An antibody Fv against the effector component of propane 2-monooxygenase

The target was the effector component of propane 2-monooxygenase, a small protein from a bacterial enzyme system that oxidizes propane.

Its sequence was: MTSVGGLDSTYNFVGIVMARSAEGDAVADALRGKPGVEIIQQPAFWDIRAADKLEIDYDEVSEELGIDVDAYTIQHEMSTHYGRMVTTDDKLILFGDPIEAMNFLNGDT

The binder, an antibody Fv, started as: VH: EVQLVQSGAEVKKPGASVKVSCKASGYNFNLYAIHWVRQAPGQGLEWIGYILPYAGFATYRRKFQGRVTMTADTSTSTVYMELSSLRSEDTAVYYCARNSDDIPALYYWGQGTLVTVSS VL: DVQVTQSPSSLSASVGDRVTITCRSSQSVQLRGGKNALSWYLHKPGKAPQLLIYEASNRASGVPDRFSGSGSGTDFTLTISSLQPEDFATYYCQQDYSLPFTFGQGTKVEIK

A model of the two together, with the target as the first chain:
């Protein structure tokens, strides 16, 4: 796995920028400690990164927040993202590889 | 060593535009937002906005919306702030700044660029 | 927008004095998890601002231990325990709780 956030001179990462709201904090908390996920606290927002793919499971965010969460809840508090976003019934996924994103949408997982 | 090196002082007339550069070195340019802050003579510090260089995404304080544009050139690790329709109250020292890895506040600062707007 | 207001606007002090500066925010800047998104900067003419304190009470790297910050929610204090000649400057509090970032109007610390 390519290191994200190090002194690496090239960037092959995906990410999502979340406001420091209750929802944004819950997304960061749900992702904290997951393998390959780096959470960089920036002033007033979370910058959440992964090397090739980032998955945000709605149920895990809901557990942190205490209310039901879906893709719209997350996107409302998002400033921007990098990578190709795919939303499903149970998770929001950011793909670094556009071919992998297309394969996922076509039912190839 | 992280460094933010800004372009030199500018003198402009009202109604003109100014474009200030901030060249970054010593870190991975795409990992951090660059913020712009100014100080007019005899006044306090005023946040203008920030840019995320890798995304080209910028956000501006409402009073500057429509007059400020921030851009980034990843090939030269340089951000730019352009302020148009200059007025005398835009006379200020303009700073670029970023947070550090473990300090969520503006820790690294450029040396500042004096922009003087006078007729 | 969150506003921050400093007190006093200026003060005169001698080397060795204990100096306190207060900052009040228009709403709580306390984040989920209890940290306070409030920073303090030192600024001298002709120089870039220097971060002193972040998250209300943490000294930034390289900042002398005579500088300390305290407070929570809406009320914050910067303390300089024994003023040194290099500490005569203007001090700013700044909230980084939400955008837009806002600075206090500044406190000028002058030699008596």
């Amino acid at each position: 796995m390519t290191s994200v956030g190090g002194l690496d001179s090239t960037y092959n990462f995906v990410g999502i920028v979340m406001a420091r709201s209750a929802e944004g904090d819950a997304v960061a908390d749900a992702l904290r400690g997951k393998p390959g996920v780096e959470i960089i606290q920036q002033p007033a927002f979370w910058d959440i990164r992964a090397a090739d793919k980032l998955e945000i499971d709605y149920d895990e965010v809901s557990e942190e927040l205490g209310i039901d969460v879906d893709a719209y809840t997350i996107q409302h508090e998002m400033s921007t993202h990098y990578g190709r976003m795919v939303t499903t019934d149970d998770k929001l996924i950011l793909f670094g590889d556009p071919i992998e994103a297309m394969n996922f949408l076509n039912g190839d997982t | 060593e992280v460094q933010l090196v800004q372009s030199g002082a500018e003198v402009k007339k009202p109604g003109a535009s100014v474009k200030v550069s901030c060249k970054a070195s010593g870190y991975n340019f795409n990992l951090y937002a660059i913020h712009w802050v100014r100080q007019a003579p005899g006044q306090g510090l005023e946040w203008i906005g920030y840019i995320l260089p890798y995304a080209g995404f910028a956000t501006y304080r409402r009073k500057f919306q429509g007059r400020v544009t921030m851009t980034a050139d990843t090939s030269t690790s340089t951000v730019y702030m352009e302020l148009s329709s200059l007025r005398s109250e835009d006379t200020a020292v303009y700073y670029c700044a970023r947070n550090s890895d473990d300090i969520p506040a503006l820790y690294y600062w450029g040396q500042g660029t004096l922009v003087t707007v006078s007729s | 927008d969150v506003q921050v207001t400093q007190s006093p606007s200026s003060l005169s002090a001698s080397v060795g004095d204990r100096v306190t500066i207060t900052c009040r925010s228009s709403q709580s800047v306390q984040l989920r998890g209890g940290k306070n998104a409030l920073s303090w900067y030192l600024h001298k003419p002709g120089k870039a601002p220097q971060l002193l304190i972040y998250e209300a009470s943490n000294r930034a790297s390289g900042v002398p231990d005579r500088f300390s910050g305290s407070g929570s929610g809406t009320d914050f204090t910067l303390t300089i325990s024994s003023l040194q000649p290099e500490d005569f400057a203007t001090y700013y509090c700044q909230q980084d709780y939400s955008l837009p970032f806002t600075f206090g109007q500044g406190t000028k610390v002058e030699i008596k």

The site centred on a loop, Pro43 and Ala44, between strands carrying Ile40, Gln41 and Gln42 on one side and Phe45, Asp47 and Arg49 on the other. The heavy chain also reached Thr80 and Tyr82, and the light chain reached Arg20. Binder residues carry the prefix H: or L: for heavy or light, target residues carry none, and numbering runs sequentially along each chain. All the structures and changes in binding came from computation, and none was measured.

The first mutant had asparagine in place of H:Leu31 and phenylalanine in place of H:Ala33. The leucine had made backbone hydrogen bonds to Gln42 and Arg49, while the alanine had just grazed Gln42 and Phe45. The pair was predicted to impair binding and was dropped. The mutant could not be placed reliably on the target, so there were no contacts to explain why.

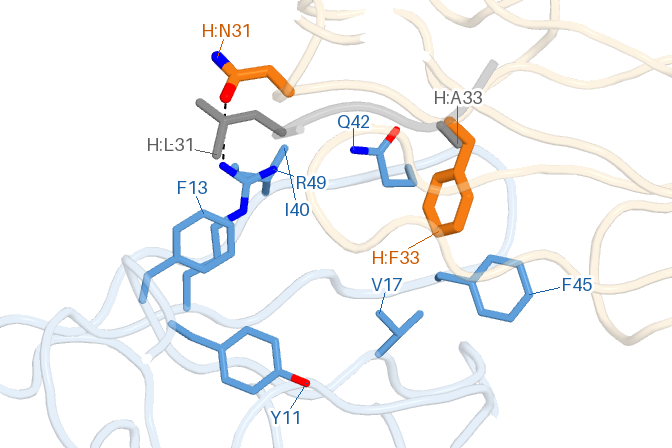
Asparagine in place of H:Leu31 and phenylalanine in place of H:Ala33 near Gln42, Phe45 and Arg49, with old side chains gray, new ones orange and target residues blue. Here and below, any dashes link polar atoms that lie close in one sampled model; a bond that most other predictions lack is treated as absent in the text.

Next came leucine in place of L:Phe101, whose ring in the third light-chain loop had rested on Pro43 and Ala44. Computed binding went up sharply, and this became the working design. The leucine touched only Pro43, but H:His35 now met that proline too and H:Tyr32 reached Ile40, while H:Leu31 lost its bond to Gln42. A smaller hydrophobic side chain may have let the target loop settle better between the two chains.

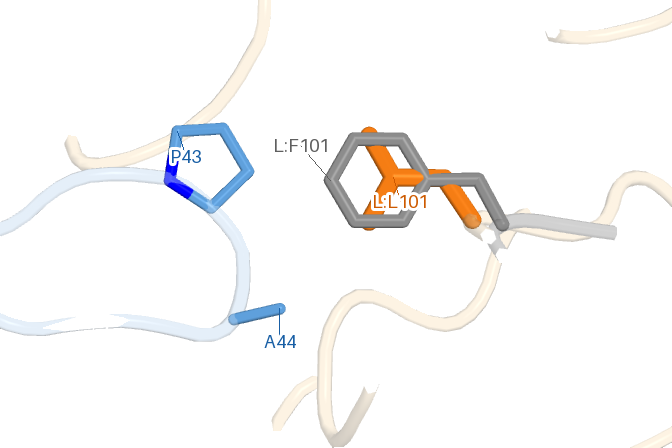
Leucine in place of L:Phe101, beside Pro43 and Ala44.

The third mutant put isoleucine in place of H:Ala105 and valine in place of L:Ser98, residues that had only brushed Pro43 and Ala44, respectively. Computed binding went down, and neither substitution was kept. Both new side chains stayed marginal. Elsewhere, H:Pro104 gained contact with Gln42 and Pro43, and H:Tyr54 with Arg49, while H:Leu31 came away from Phe13. These shifts offered no clear cause.

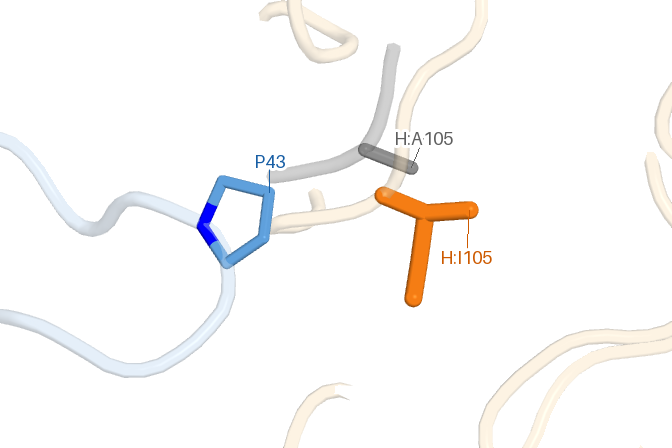
Isoleucine in place of H:Ala105, near Pro43.

Asparagine was then tried in place of H:Ala33, whose methyl group lay just within reach of Gln42 and Phe45. It was predicted to impair binding severely, so the alanine stayed. The asparagine pressed against both target residues, and H:Leu31 again lost Phe13. There was probably too little room here for a larger group, particularly an amide that had to shed water without gaining a hydrogen bond.

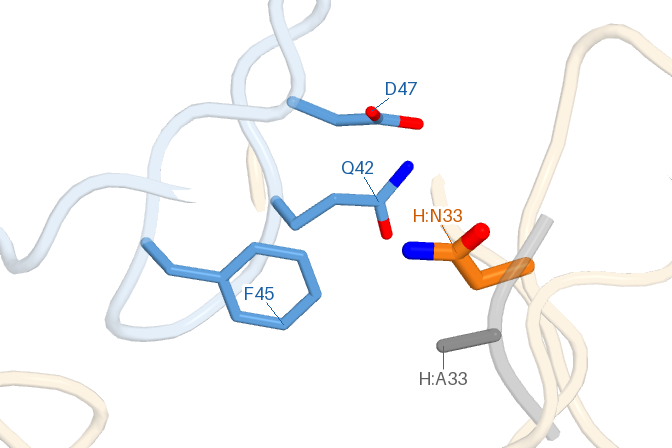
Asparagine in place of H:Ala33, with Gln42, Phe45 and Asp47.

Another mutant combined lysine in place of H:Leu31 with aspartate in place of L:Gly33. In the working design, the leucine had lain against Phe13, Ile40 and Arg49, and the glycine had no lasting partner. Together they were predicted to improve binding, and both were carried forward. The lysine formed a salt bridge with Glu38, touched Ile40 and made a backbone hydrogen bond to Arg49, while the aspartate paired with Arg20. H:Tyr54 also gained contact with Arg49 and a hydrogen bond to Tyr82. Complementary charges may have helped, though neither substitution could be credited alone.

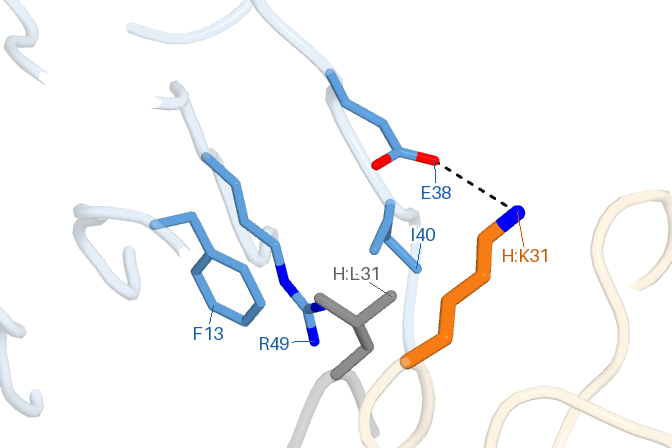
Lysine in place of H:Leu31, with Phe13, Glu38, Ile40 and Arg49.

On that background came phenylalanine in place of H:Tyr54 and glutamate in place of L:Asp96. The tyrosine had sat against Phe13, Arg49 and Tyr82, hydrogen bonding to Asp47 and Tyr82. The aspartate had touched Pro43 and shared a backbone-to-backbone hydrogen bond with Ala44. Computed binding hardly moved, and the working design stood. Phenylalanine kept the ring contacts without the hydrogen bonds, and glutamate did what aspartate had done, suggesting that the hydroxyl and the acid's length mattered little.

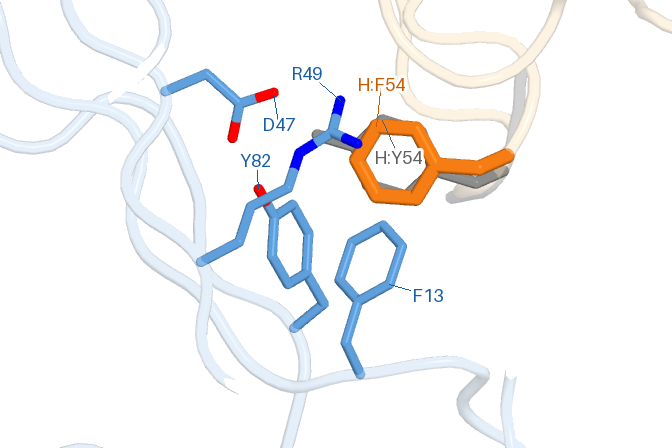
Phenylalanine in place of H:Tyr54, among Phe13, Asp47, Arg49 and Tyr82.

The seventh mutant carried glycine in place of H:Asn99 and glutamate in place of L:Ser98. The asparagine had bonded to the backbone of Gln41 and leaned on Gln42 and Pro43, while the serine had skimmed Ala44. Predicted binding stayed about level, and the pair was set aside. Glycine retained only a faint touch on Gln42, and glutamate remained at the fringe of Ala44. The asparagine's contacts seemed dispensable, unless the two substitutions offset each other.

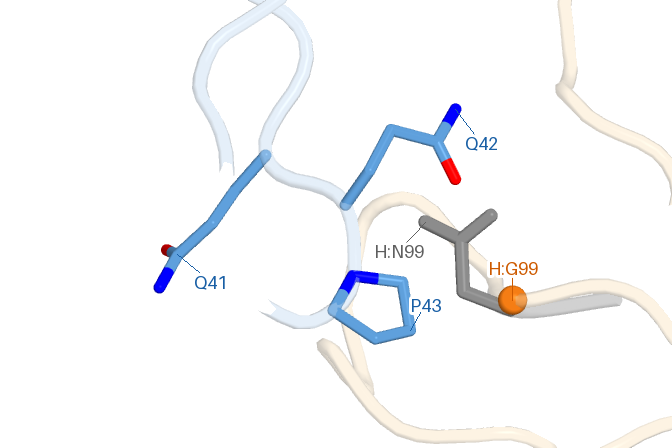
Glycine in place of H:Asn99, alongside Gln41, Gln42 and Pro43.

Then came tyrosine in place of H:Ala33, which had grazed Gln42 and Phe45, and arginine in place of H:Tyr50, which had rested on Phe45. Computed binding went down steeply, and both were discarded. The new tyrosine met Gln42 and bonded to Tyr82, and the arginine still touched Phe45, but the binder shifted. H:Asn30 lost its backbone bond to Arg49, and H:Tyr54 lost its Arg49 contact and its bond to Tyr82. Crowding where H:Ala33 had been would fit the earlier mutants, although the arginine may have shared the blame.

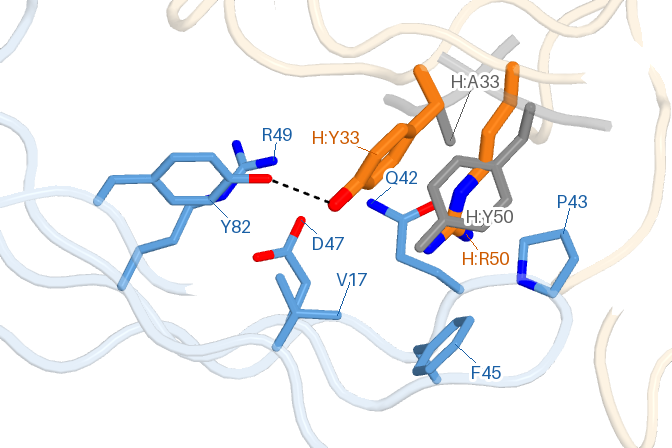
Tyrosine in place of H:Ala33 and arginine in place of H:Tyr50, with Gln42, Phe45, Arg49 and Tyr82.

Aspartate in place of H:Lys31 reversed the charge of a residue that had engaged Glu38, Ile40 and Arg49. Binding was predicted to stay much the same, and the lysine remained. The aspartate lay near the like charge of Glu38 but formed a salt bridge with Arg49. With both an acid and a base nearby on the target, this position could apparently find a partner for either charge.

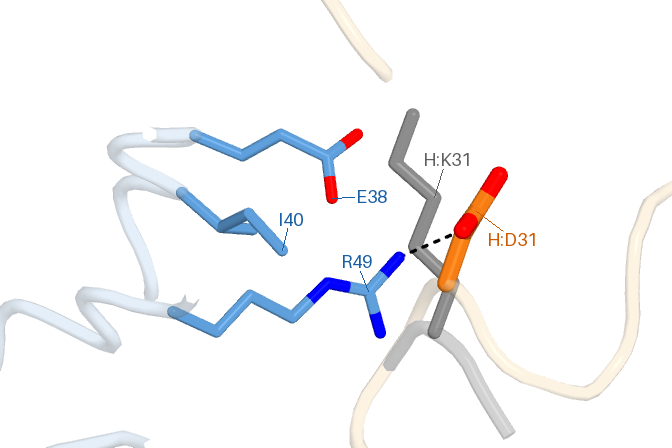
Aspartate in place of H:Lys31, near Glu38, Ile40 and Arg49.

Aspartate was also tried in place of H:Leu52, which had made glancing contact with Val17, Phe45 and Asp47. This was predicted to impair binding greatly, and the leucine was retained. The aspartate gained a salt bridge with Arg49 and a hydrogen bond to Tyr82, but it sat close to Asp47. Repulsion between the acids, plus the cost of putting a charge in partly hydrophobic surroundings, probably outweighed the new bonds.

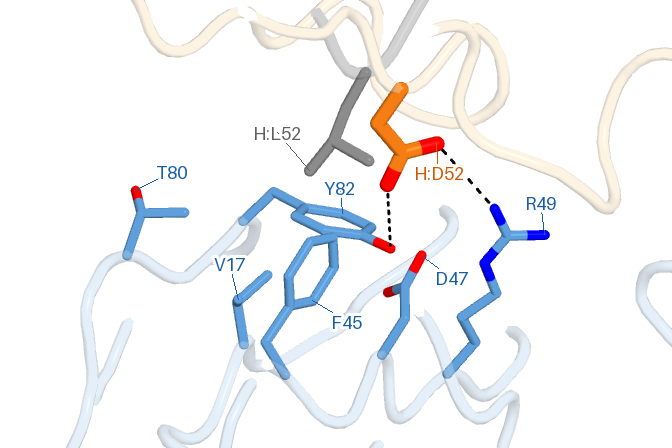
Aspartate in place of H:Leu52, with Val17, Phe45, Asp47, Arg49 and Tyr82.

The next mutant had only phenylalanine in place of H:Tyr54, removing the hydroxyl that had bonded to Asp47 and Tyr82. Computed binding was essentially unchanged, and the tyrosine stayed. The ring still lay against Phe13 and Tyr82, though no longer Arg49. The hydroxyl's bonds may have been worth little more than those it could make with water.

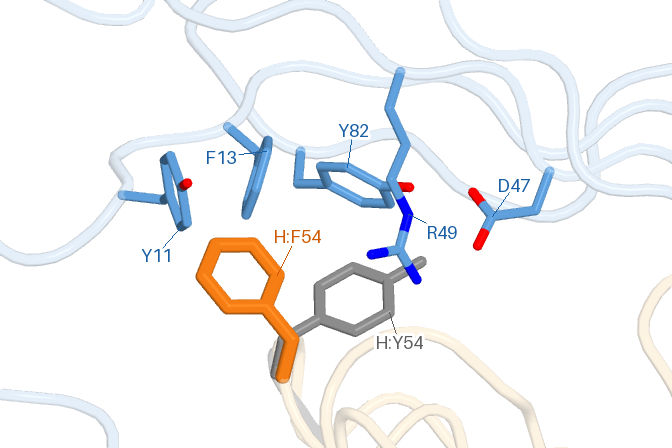
Phenylalanine in place of H:Tyr54, with Tyr11, Phe13, Asp47, Arg49 and Tyr82.

Histidine in place of H:Tyr50 changed the ring that had rested on Phe45. It made no appreciable difference to predicted binding and was not adopted. Histidine kept the Phe45 contact, while H:Lys31 and H:Ala33 gained backbone bonds to Gln42 and H:Tyr54 lost its bond to Tyr82. A smaller aromatic ring seemed able to do the same job.

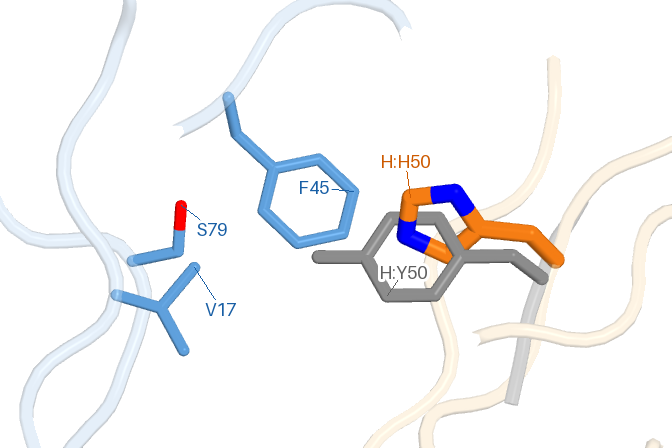
Histidine in place of H:Tyr50, near Val17, Phe45 and Ser79.

Isoleucine in place of H:Tyr50 followed, along with asparagine in place of L:Glu55. The tyrosine had lain on Phe45, and the glutamate had scarcely reached Gln41. Computed binding went down, so the working design was left alone. Isoleucine still met Phe45 and asparagine found no stable partner, but the binder moved, and H:Lys31 lost hold of Ile40 and Arg49. A branched side chain may have stood in poorly for a flat ring, though its effect was not isolated.

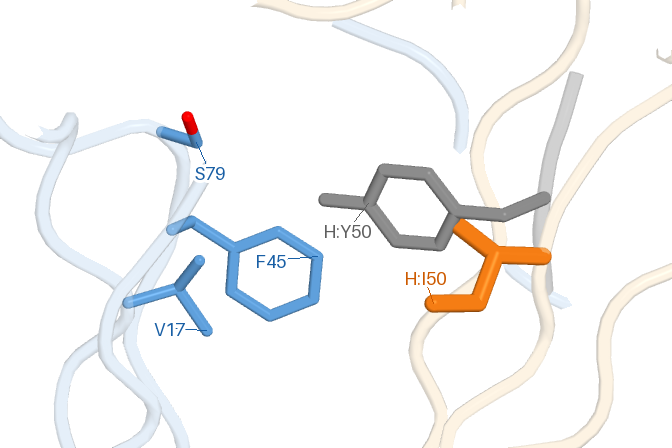
Isoleucine in place of H:Tyr50, with Val17, Phe45 and Ser79.

The fourteenth mutant had asparagine in place of H:Tyr50 and proline in place of L:Leu101, the partners of Phe45 and Pro43, respectively. The combination was predicted to impair binding heavily and was dropped. No dependable model of the complex emerged. Disturbing two neighbouring hydrophobic contacts was a plausible cause, as was proline's restriction of the backbone, but neither could be checked.

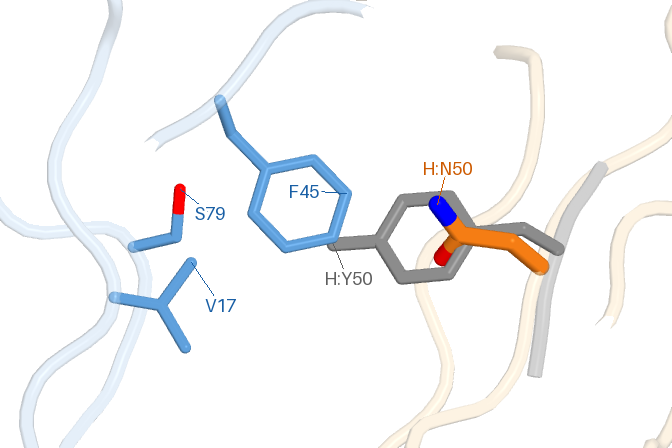
Asparagine in place of H:Tyr50, shown with Val17, Phe45 and Ser79.

Glutamate in place of L:Asp96 was then tried alone, where the aspartate had touched Pro43 and bonded to Ala44. Computed binding held steady, and the aspartate stayed. Both contacts survived, presumably because a hydrogen bond between backbones depends little on side-chain length.

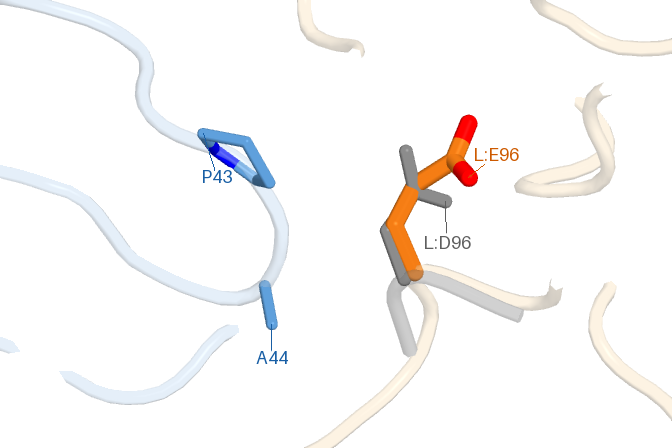
Glutamate in place of L:Asp96, beside Pro43 and Ala44.

Another pairing put threonine in place of H:Asn30 and phenylalanine in place of H:Tyr54. The asparagine had made a backbone bond to Arg49, and the tyrosine had engaged Phe13, Asp47, Arg49 and Tyr82. Little change in binding was predicted, and neither was kept. Threonine preserved the backbone bond, which likely needed no particular side chain. Phenylalanine touched only Phe13 this time, and the contacts did not explain why that cost so little.

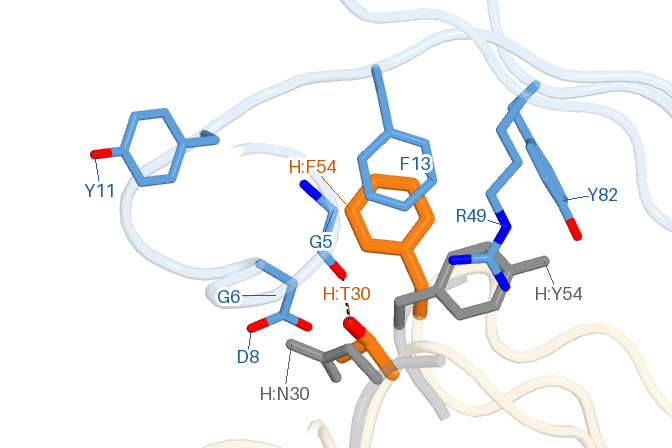
Phenylalanine in place of H:Tyr54 and threonine in place of H:Asn30, with Tyr11, Phe13, Arg49 and Tyr82.

Next were valine in place of H:Tyr32, which had leaned on Ile40, and isoleucine in place of H:Phe57, which had covered Ser79 and Thr80. Computed binding went up, and this mutant became the working design. Valine only brushed Gln42, while isoleucine lay against Thr80 and Tyr82. H:Leu52 closed on Tyr82, H:Ala33 on Gln42 and L:Leu99 on Phe45, although the bonds from H:Lys31 to Arg49 and H:Tyr54 to Tyr82 were lost. Trimming one or both rings may have allowed a closer fit.

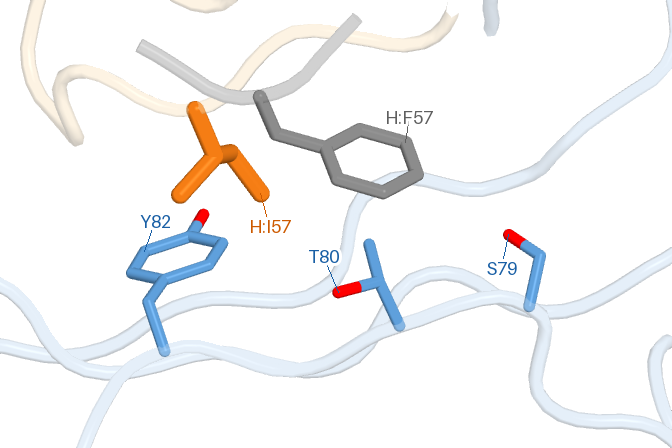
Isoleucine in place of H:Phe57, with Ser79, Thr80 and Tyr82.

Leucine was then put in place of L:Asp33, the salt-bridge partner of Arg20. Predicted binding was about the same, and the aspartate was retained. The leucine made no persistent contact with the target, which suggested that this salt bridge had been contributing little.

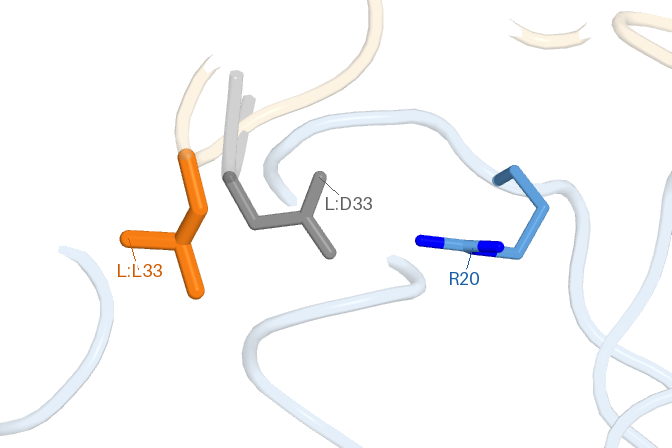
Leucine in place of L:Asp33, near Arg20.

The best design overall thus had lysine in place of H:Leu31, valine in place of H:Tyr32, isoleucine in place of H:Phe57, aspartate in place of L:Gly33 and leucine in place of L:Phe101. It was predicted to bind far better than the starting Fv, and its interface was modelled with confidence.

Its sequence was: VH: EVQLVQSGAEVKKPGASVKVSCKASGYNFNKVAIHWVRQAPGQGLEWIGYILPYAGIATYRRKFQGRVTMTADTSTSTVYMELSSLRSEDTAVYYCARNSDDIPALYYWGQGTLVTVSS VL: DVQVTQSPSSLSASVGDRVTITCRSSQSVQLRDGKNALSWYLHKPGKAPQLLIYEASNRASGVPDRFSGSGSGTDFTLTISSLQPEDFATYYCQQDYSLPLTFGQGTKVEIK

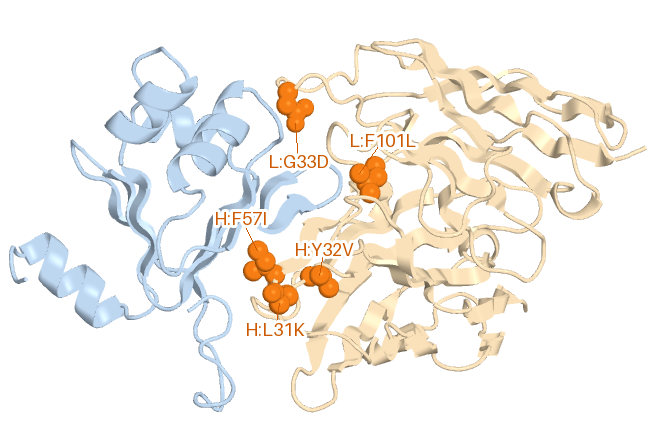
The whole final complex, with the target pale blue, the binder pale orange and side chains that differ from the start as orange spheres.

The predictions favored a close, largely hydrophobic fit around Pro43, Ala44 and Phe45, supplied by L:Leu101, L:Leu99, H:His35, H:Leu106 and a ring at H:50, either tyrosine or histidine. The backbone of L:96 bonded to Ala44 with either acidic side chain. Leucine rather than phenylalanine at L:101 gave the clearest single gain. A second patch, around Phe13, Thr80 and Tyr82, was served by H:Leu52, H:Ala55, an aromatic ring at H:54 with or without its hydroxyl, and H:Ile57, which was favored in company with H:Val32.

Charges facing Glu38 and Arg20 were favored as a pair, but neither salt bridge appeared essential. The things to avoid were a side chain larger than alanine at H:33, an acid at H:52 beside Asp47 and, less certainly, a nonaromatic residue at H:50. On this target, the predictions rewarded side chains of suitable size more consistently than extra polar bonds.